# Walking Through a Minibinder Design Against a YdhG-like Domain

The target is a YdhG-like domain-containing protein from *Dyadobacter*. Every structure and every binding outcome here is computed; none has been measured.

Target sequence: MRDIDRYFMEKPEPARSCLVALRHLILSFDPQIREDWQYKMPFYKLGPKRLCYLWTEKKAGTPYLGIVDGYLLDHPLLLAEKRSRMKILLINPAEDLPLETIHEILEKARANLRIQ

Starting binder sequence: MSEQLERVIEAMAGLVPRNGSEEERALIIRDAENNPRVLKRYARVYLHIARRNGLHSEEVRLAERYYEALSR

Predicted structure:
């Protein structure tokens, strides 16, 4: 069993299905996206460039979508907090996923990678 | 579990062929079979992806019916 599979399988519900759903949304967004295991986290790349990643907030285990070049992207729901480069979208695992917001953020993030 | 529901769950599990380890497929199937909230979540994601890709199949129509029923 790959480490990335264990990462998803070991999460308790409702975070597990939330993270699995996010995984599917990211991989379906663009057929060129490749999944990788980096820093003990799932990362999603377009060629050599990292687009986004999935992780959980340390205290509460809240799932989030991390945008690697978040500093190039403004959105009301993207949080920098103490990060200088990355921003995160917190995902409430007890609610319906914000499918259109996720898609919009991924579109903007991909467009920013094209500029770099 | 009905044959129609089984088809929908298999279709949802089939959306991840690029990272489709047998362990991941089994996890999706197990959780959807045993948890209506998980089934609803996966169906909503499946329908979103299907709409964006222009997929029109019997499995999509069945997933719509299950999603609506689970949303009551």
């Amino acid at each position: 069993m790959r480490d990335i599979d264990r990462y998803f399988m070991e999460k308790p519900e409702p975070a597990r299905s939330c993270l699995v759903a996010l995984r599917h949304l990211i991989l379906s967004f663009d057929p060129q996206i490749r999944e990788d295991w980096q820093y003990k986290m799932p990362f999603y790349k377009l060629g050599p460039k990292r687009l986004c990643y999935l992780w959980t907030e340390k205290k509460a285990g809240t799932p989030y979508l991390g945008i690697v070049d978040g500093y190039l992207l403004d959105h009301p729901l993207l949080l920098a907090e103490k990060r200088s480069r990355m921003k995160i979208l917190l995902i409430n695992p007890a609610e319906d996923l914000p499918l259109e917001t996720i898609h919009e953020i991924l579109e903007k993030a991909r467009a920013n990678l094209r500029i770099q | 579990m009905s044959e129609q529901l089984e088809r929908v769950i298999e279709a949802m599990a089939g959306l991840v062929p690029r990272n489709g380890s047998e362990e991941e497929r089994a996890l999706i199937i197990r959780d959807a079979e045993n948890n209506p909230r998980v089934l609803k979540r996966y169906a909503r994601v499946y329908l979103h992806i299907a709409r964006r890709n222009g997929l029109h199949s019997e499995e999509v129509r069945l997933a719509e019916r299950y999603y609506e029923a689970l949303s009551r």

## 1. E23Y and E24Y

Both edits sit on the binder's helix 2. E23 lies near the target's D5, an unfavorable pairing of like charges. E24 has the same problem with D5 but also forms a salt bridge with the target's R23. The variant replaces both acids with tyrosine.

Predicted binding is essentially unchanged, so neither edit is kept. Y23 now packs against M1 and M9, and Y24 against D5, F8, M9, V20 and R23, with a hydrogen bond to R23. The new aromatic contacts may simply offset the lost salt bridge.

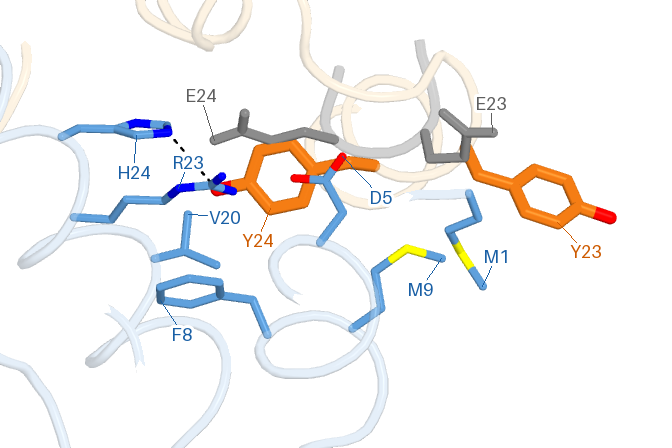
E23Y and E24Y near the target's D5, M9 and R23, with old side chains in gray, new ones in orange and target residues in blue. Dashes in these pictures mark polar contacts in a single prediction; the description keeps to bonds found in a majority of the models.

## 2. R18W and R44H

R18, at the start of helix 2, hydrogen-bonds to the backbone of the target's L27 and I33, and sits near R34, a like charge. R44, on helix 3, packs against D96 and L99 and hydrogen-bonds to the backbone of L97. This variant makes them tryptophan and histidine.

By the score, it is neither superior nor inferior to the best design so far, which stays as it was. W18 packs on R23 and L27, while H44 keeps the packing but loses the hydrogen bond. Elsewhere, the binder's K40 gains a salt bridge with D96, which may help balance the losses.

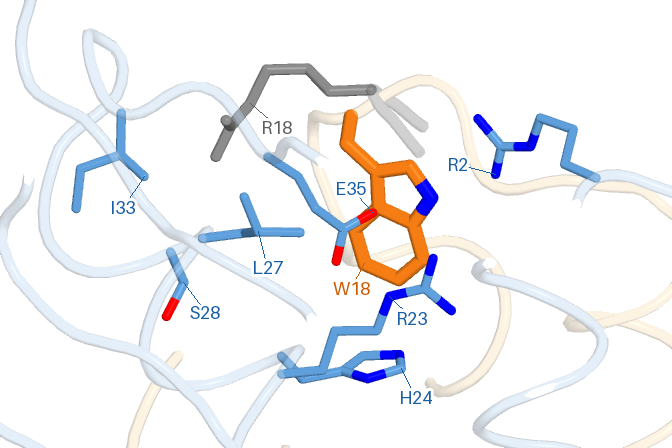
R18W beside the target's R23, L27 and I33.

## 3. R30I and Y42A

R30 (helix 2) lies close to the target's R16, like charge facing like charge. Y42 (helix 3) packs its ring against S17 and V20. The edits put isoleucine at 30 and alanine at 42.

Computed binding goes down sharply. The model does not settle on a trustworthy pose for this variant, so there are no new contacts to read. Losing the large Y42 ring is a plausible contributor, but the pair cannot be separated.

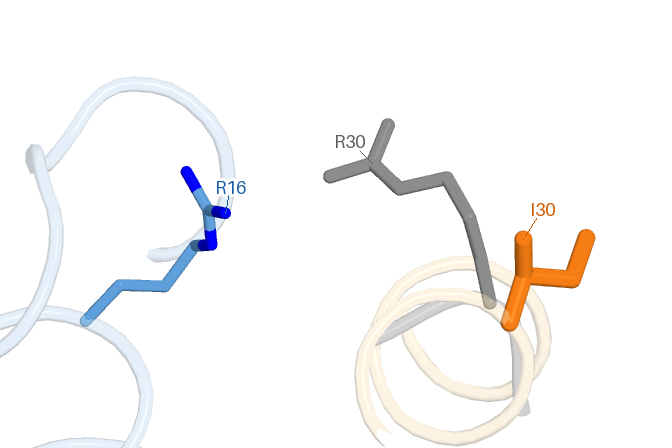
R30I near the target's R16, with the variant laid onto the earlier design's pose.

## 4. L27Y and I49W

The binder's L27 (helix 2) packs on the target's M9 and R16; I49 (helix 3) packs on H24 and S28. Both become larger aromatics in this variant.

The pair is predicted to impair binding, by a clear margin. Y27 keeps M9 and gains a hydrogen bond to R23 but loses R16, and W49 keeps only S28. The added bulk possibly fits poorly at one or both positions, even though the binder's L15 and V45 pick up new contacts.

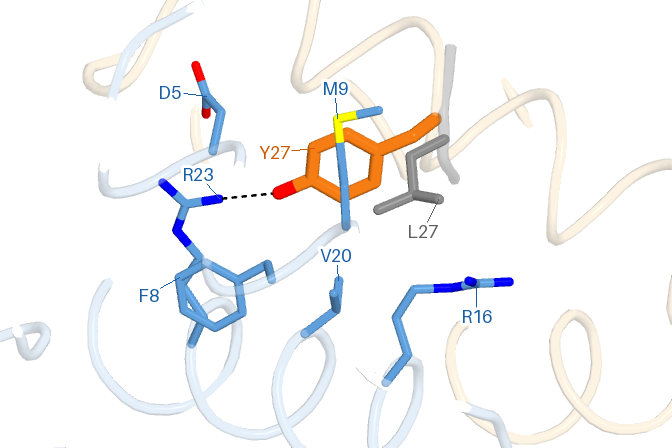
L27Y near the target's M9, R16 and R23.

## 5. Y42S and R44V

Here Y42, which packs on the target's S17 and V20, becomes serine. R44, which packs on D96 and L99 and hydrogen-bonds to the backbone of L97, becomes valine.

The variant is far inferior by the score. S42 holds no lasting contact with the target, and V44 only grazes L99. Both replacements are much smaller than the originals, and valine also lacks arginine's charge, so the likely cause is lost contact on helix 3.

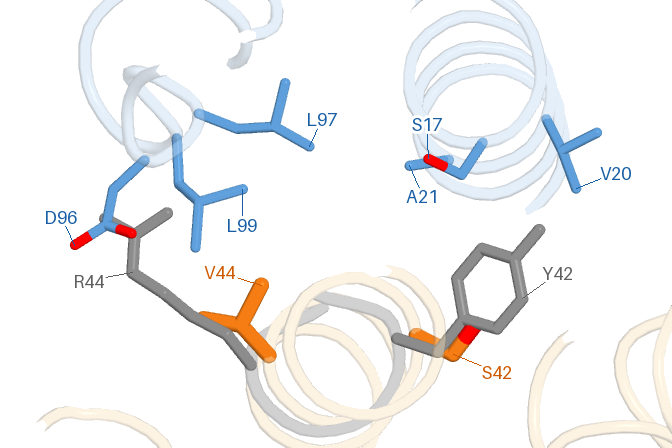
Y42S and R44V near the target's S17, V20, D96 and L99.

## 6. R30G and D31Q

R30 again starts near the like-charged R16 of the target. Its neighbor D31 forms a salt bridge with that same R16, though it also sits near the acidic E13. The edits are glycine at 30 and glutamine at 31.

Predicted binding is much weaker. G30 has no side chain to make contacts, and Q31 still packs on R16 but, being uncharged, cannot form the salt bridge. The binder's L27 also loses R16. Glycine tends to loosen helices, which may add to the damage.

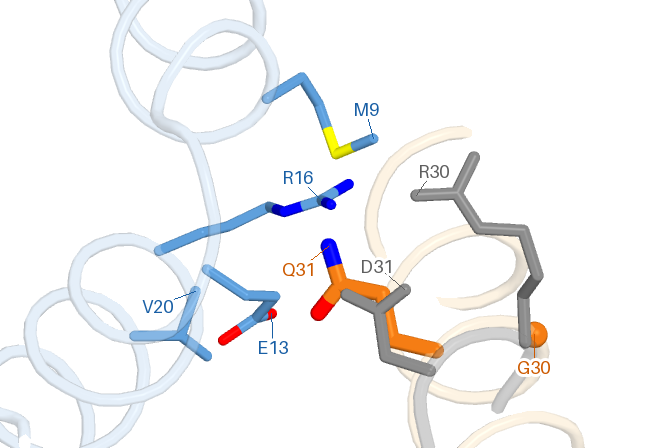
R30G and D31Q near the target's E13 and R16.

## 7. G20S and S21H

Two neighbors near the start of helix 2 change together. G20 makes no lasting contact with the target, while S21 hydrogen-bonds to D5. They become serine and histidine.

This variant is predicted to improve binding, and both edits are carried forward into the best design so far. S20 still touches nothing steadily. H21 gives up D5 but hydrogen-bonds to and packs on R2, and the binder's N19 gains contact with E35. Histidine's larger polar side chain may explain the new reach to R2, though the gain cannot be assigned to either edit alone.

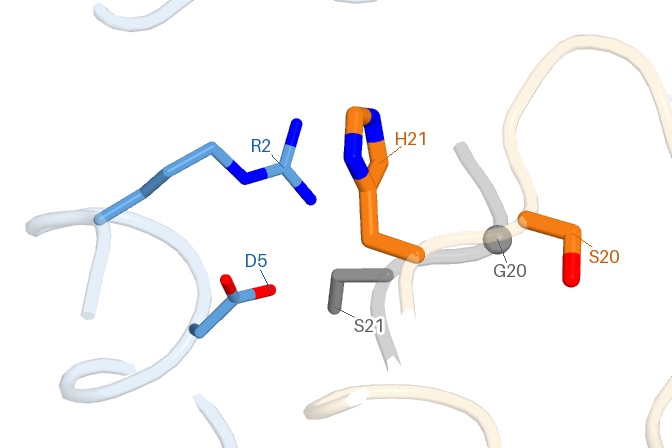
G20S and S21H near the target's R2 and D5.

## 8. N35D and V38A

N35, in the loop before helix 3, makes no steady contact with the target. V38, on helix 3, packs on S17. The variant carries aspartate and alanine there.

Computed binding goes down clearly. D35 now sits near E13, acid beside acid, and the smaller A38 makes only slight contact with E13 and S17. The binder's R41 also loses its hydrogen bonds to the backbone of P14 and E95. Either the added repulsion or the lost packing could be responsible.

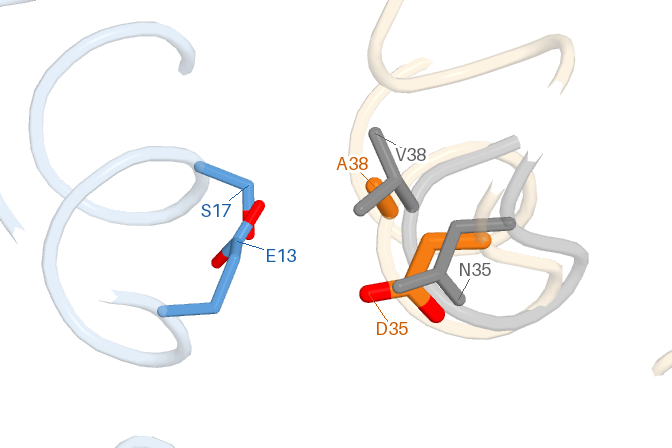
N35D and V38A near the target's E13 and S17.

## 9. V16L and H56D

V16, in the loop before helix 2, packs on the target's H24 and L27. H56, in a later loop, touches nothing steadily. They become leucine and aspartate.

Against the best design so far, predicted binding is reduced. L16 keeps both of V16's contacts, and D56 is as idle as H56 was. What changes is nearby: R18 loses hydrogen bonds to the backbone of D30 and I33, and N19 loses its bond to E35. Perhaps the longer leucine shifts this loop slightly.

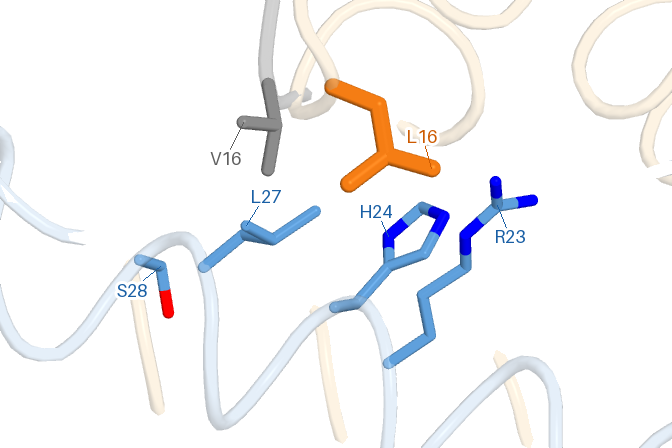
V16L near the target's H24 and L27.

## 10. V16Y and R44K

V16 is edited again, this time to tyrosine. R44 now forms a salt bridge with D96 as well as packing on D96 and L99 and hydrogen-bonding to the backbone of L97; it becomes lysine.

The result is a large predicted loss of binding. Y16 keeps H24 but not the target's L27. K44 preserves the packing and the salt bridge, yet loses the hydrogen bond to L97. Lysine matches arginine's charge but offers fewer hydrogen bonds, which may matter here, as may the bulk of Y16.

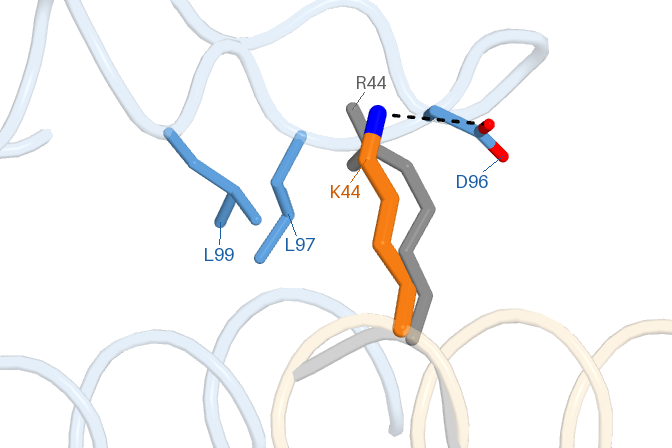
R44K near the target's D96, L97 and L99.

## 11. V16L and H48F

V16L returns, paired with an edit on helix 3: H48, which packs on the target's L99, becomes phenylalanine.

Binding is predicted to be weaker, plainly so. F48 gains packing on L25, E100 and H103 while keeping L99, so its local contacts look richer. L16 keeps H24 but loses L27, and R18 loses its hydrogen bond to the backbone of D30. Since V16L also appears in the weaker variant of trial 9, it may account for part of the drop; F48's own effect stays unknown.

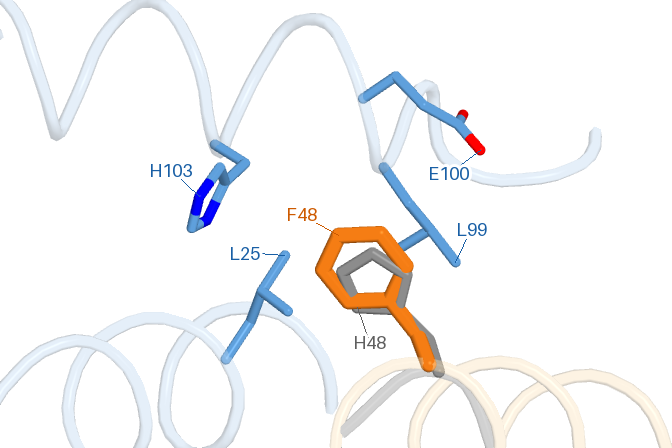
H48F near the target's L25, L99, E100 and H103.

## 12. V16I and Y42F

These are two conservative edits. V16 packs on the target's H24 and L27 and becomes isoleucine; Y42 packs on S17 and V20 and becomes phenylalanine, which differs from tyrosine only by a missing hydroxyl.

The variant is nevertheless far inferior by the score. Both new residues keep their old contacts, and F42 even adds A21. The losses are in R18's hydrogen bonds to the backbone of L27 and D30, and in L15's packing on H24. These contacts do not fully explain so large a drop.

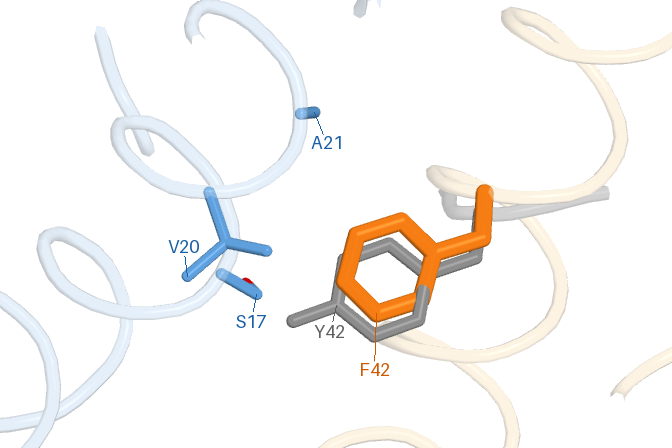
Y42F near the target's S17, V20 and A21.

## 13. R18V and L27Q

R18 hydrogen-bonds to the backbone of the target's L27, D30 and I33 and packs on P31. The binder's own L27 packs on F8, M9 and R16. The edits introduce valine and glutamine.

Predicted binding is reduced by a clear step. V18 makes no lasting contact, and Q27 keeps only M9. Valine cannot make arginine's hydrogen bonds, and a polar glutamine probably suits the greasy F8 and M9 less well than leucine.

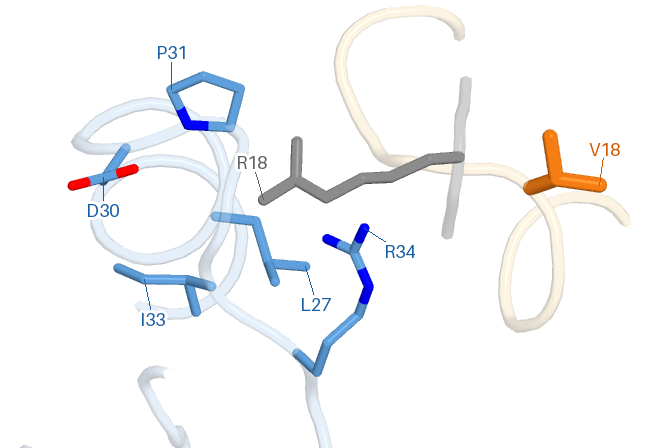
R18V near the target's L27, D30, P31 and I33.

## 14. V16F and N19L

V16 packs on the target's H24 and L27. N19, at the start of helix 2, packs on L27 and E35 and hydrogen-bonds to E35. They become phenylalanine and leucine.

Computed binding falls a long way. F16 keeps H24 only, and L19 has no steady contact at all. Leucine cannot replace asparagine's hydrogen bond to E35, a likely part of the cost, while the larger F16 accompanies further losses at L15 and R18.

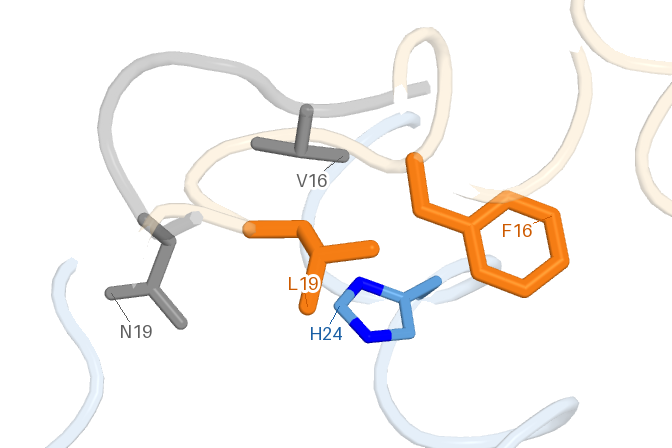
V16F and N19L near the target's H24, with the old binder laid onto the new pose.

## 15. R18K and L27G

The same two positions as in trial 13 take different replacements. R18, with its hydrogen bonds to the target's backbone, becomes lysine, and the binder's L27, packed on F8, M9 and R16, becomes glycine.

The variant is predicted to bind much more weakly. Neither K18 nor G27 holds a lasting contact. Glycine removes the entire greasy side chain, so lost packing at position 27 is a reasonable suspect, though K18 may share the blame.

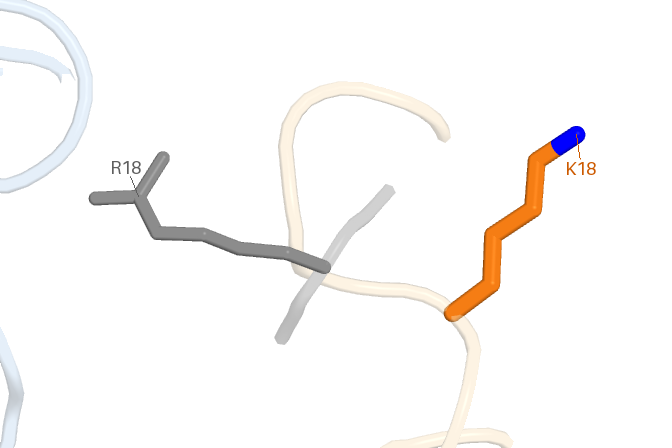
R18K with the old binder laid onto the new pose, where no target residue is close enough to be drawn.

## 16. E23A and E24A

The two acids of trial 1 are edited again. E23 packs on the target's M1 and D5 while sharing D5's negative charge. E24 forms a salt bridge with R23 and a hydrogen bond to H24. Both become alanine.

Predicted binding is improved, and the two edits join the best design so far. A23 still packs on D5, now without the repulsion; A24 touches nothing steadily. N19 and S20 gain hydrogen bonds to R2. Relief from the charge clash may help, but the tyrosines of trial 1 also removed it without benefit, so small size may matter too.

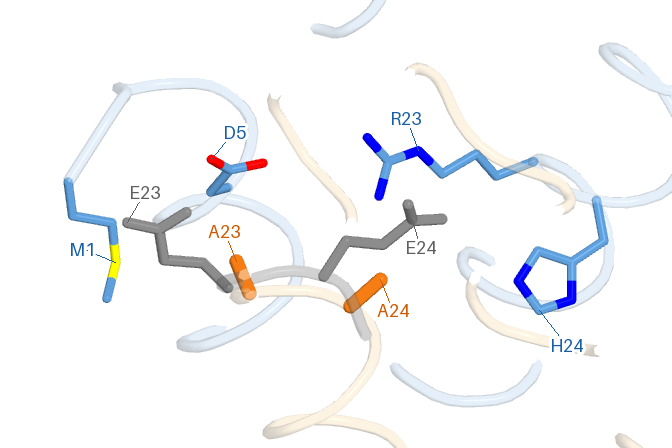
E23A and E24A near the target's M1, D5, R23 and H24.

## 17. R41F and I49N

R41 (helix 3) packs on the target's S17, C18 and L97, and its side chain hydrogen-bonds to S17 and to the backbone of P93 and E95. I49 packs on H24, L25 and S28. They become phenylalanine and asparagine.

The score drops heavily. F41 makes only glancing contacts, and N49 keeps S28 alone. Phenylalanine cannot form R41's hydrogen bonds, and polar asparagine is a poor substitute for isoleucine's greasy packing; either loss could be costly.

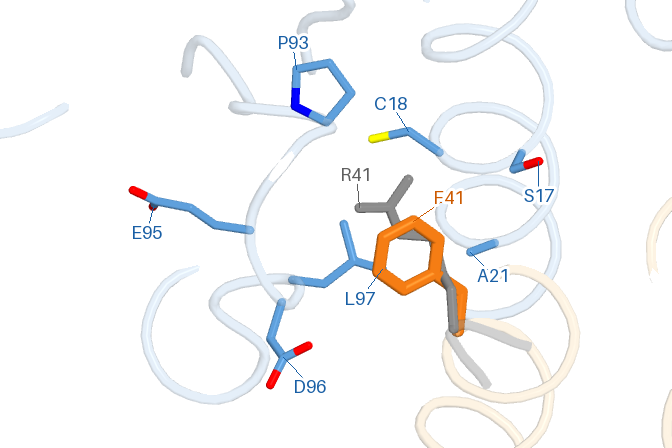
R41F near the target's S17, C18, P93, E95 and L97.

## 18. D31N and R52M

D31 forms a salt bridge with the target's R16, despite E13 nearby. R52, toward the end of helix 3's contacts, pairs with E100 and both hydrogen-bonds to and packs on H103. The variant carries asparagine and methionine.

It is predicted to impair binding severely, so the best design so far stands. N31 still hydrogen-bonds to R16, and M52 still packs on H103, but both salt bridges are gone. Loss of charge is the common thread, though the share of each edit is unknown.

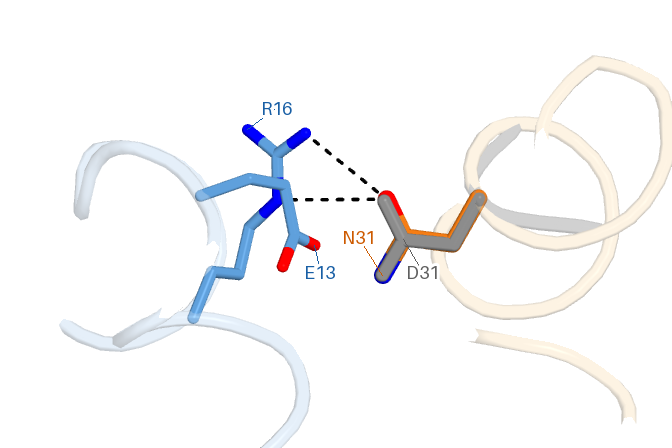
D31N near the target's E13 and R16.

## The final design

The overall best is the variant from trial 16, which carries G20S, S21H, E23A and E24A. Its predicted binding is far stronger than the starting design's.

Final binder sequence: MSEQLERVIEAMAGLVPRNSHEAARALIIRDAENNPRVLKRYARVYLHIARRNGLHSEEVRLAERYYEALSR

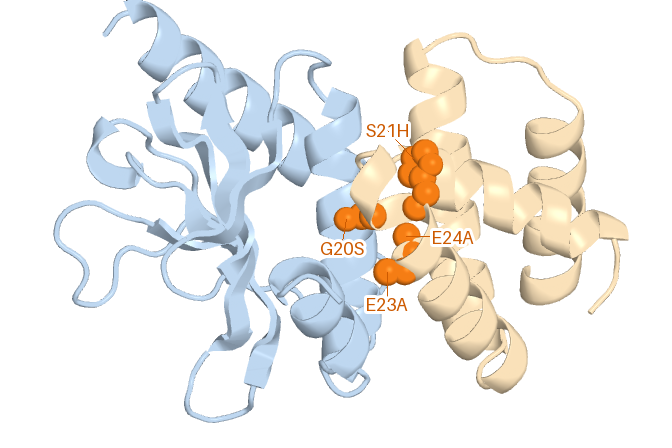
The whole final complex, with the target in pale blue, the binder in pale orange and the side chains that differ from the start as orange spheres.

## What this target wants from a binder

The predictions favor a binder whose helices 2 and 3 carry the interface. Almost every edit was tested in a pair, so these lessons are tendencies, not proofs.

On helix 3, they favor keeping Y42 against the target's S17 and V20: alanine, serine and even phenylalanine all appear in much weaker variants. Arginine looks well suited to 41, 44 and 52, where it reaches backbone groups or the acidic D96 and E100; only R44H, paired with R18W, comes without a loss. Position 49 seems to want a medium-sized greasy side chain, since both tryptophan and asparagine accompany losses.

On helix 2, leucine at 27 suits the pocket lined by F8, M9 and R16, and an acid at 31 suits R16. Near D5, small neutral residues at 23 and 24 look better than acids, while tyrosines merely break even. Polar residues at 19 to 21 can reach R2, D5 or E35.

The loop residue V16 is best left alone: leucine, isoleucine, tyrosine and phenylalanine all come with weaker predicted binding. The broader cautions are to avoid placing acids near D5 without a compensating partner, swapping charged anchors for neutral side chains, and trusting a rich set of local contacts as proof of a better design.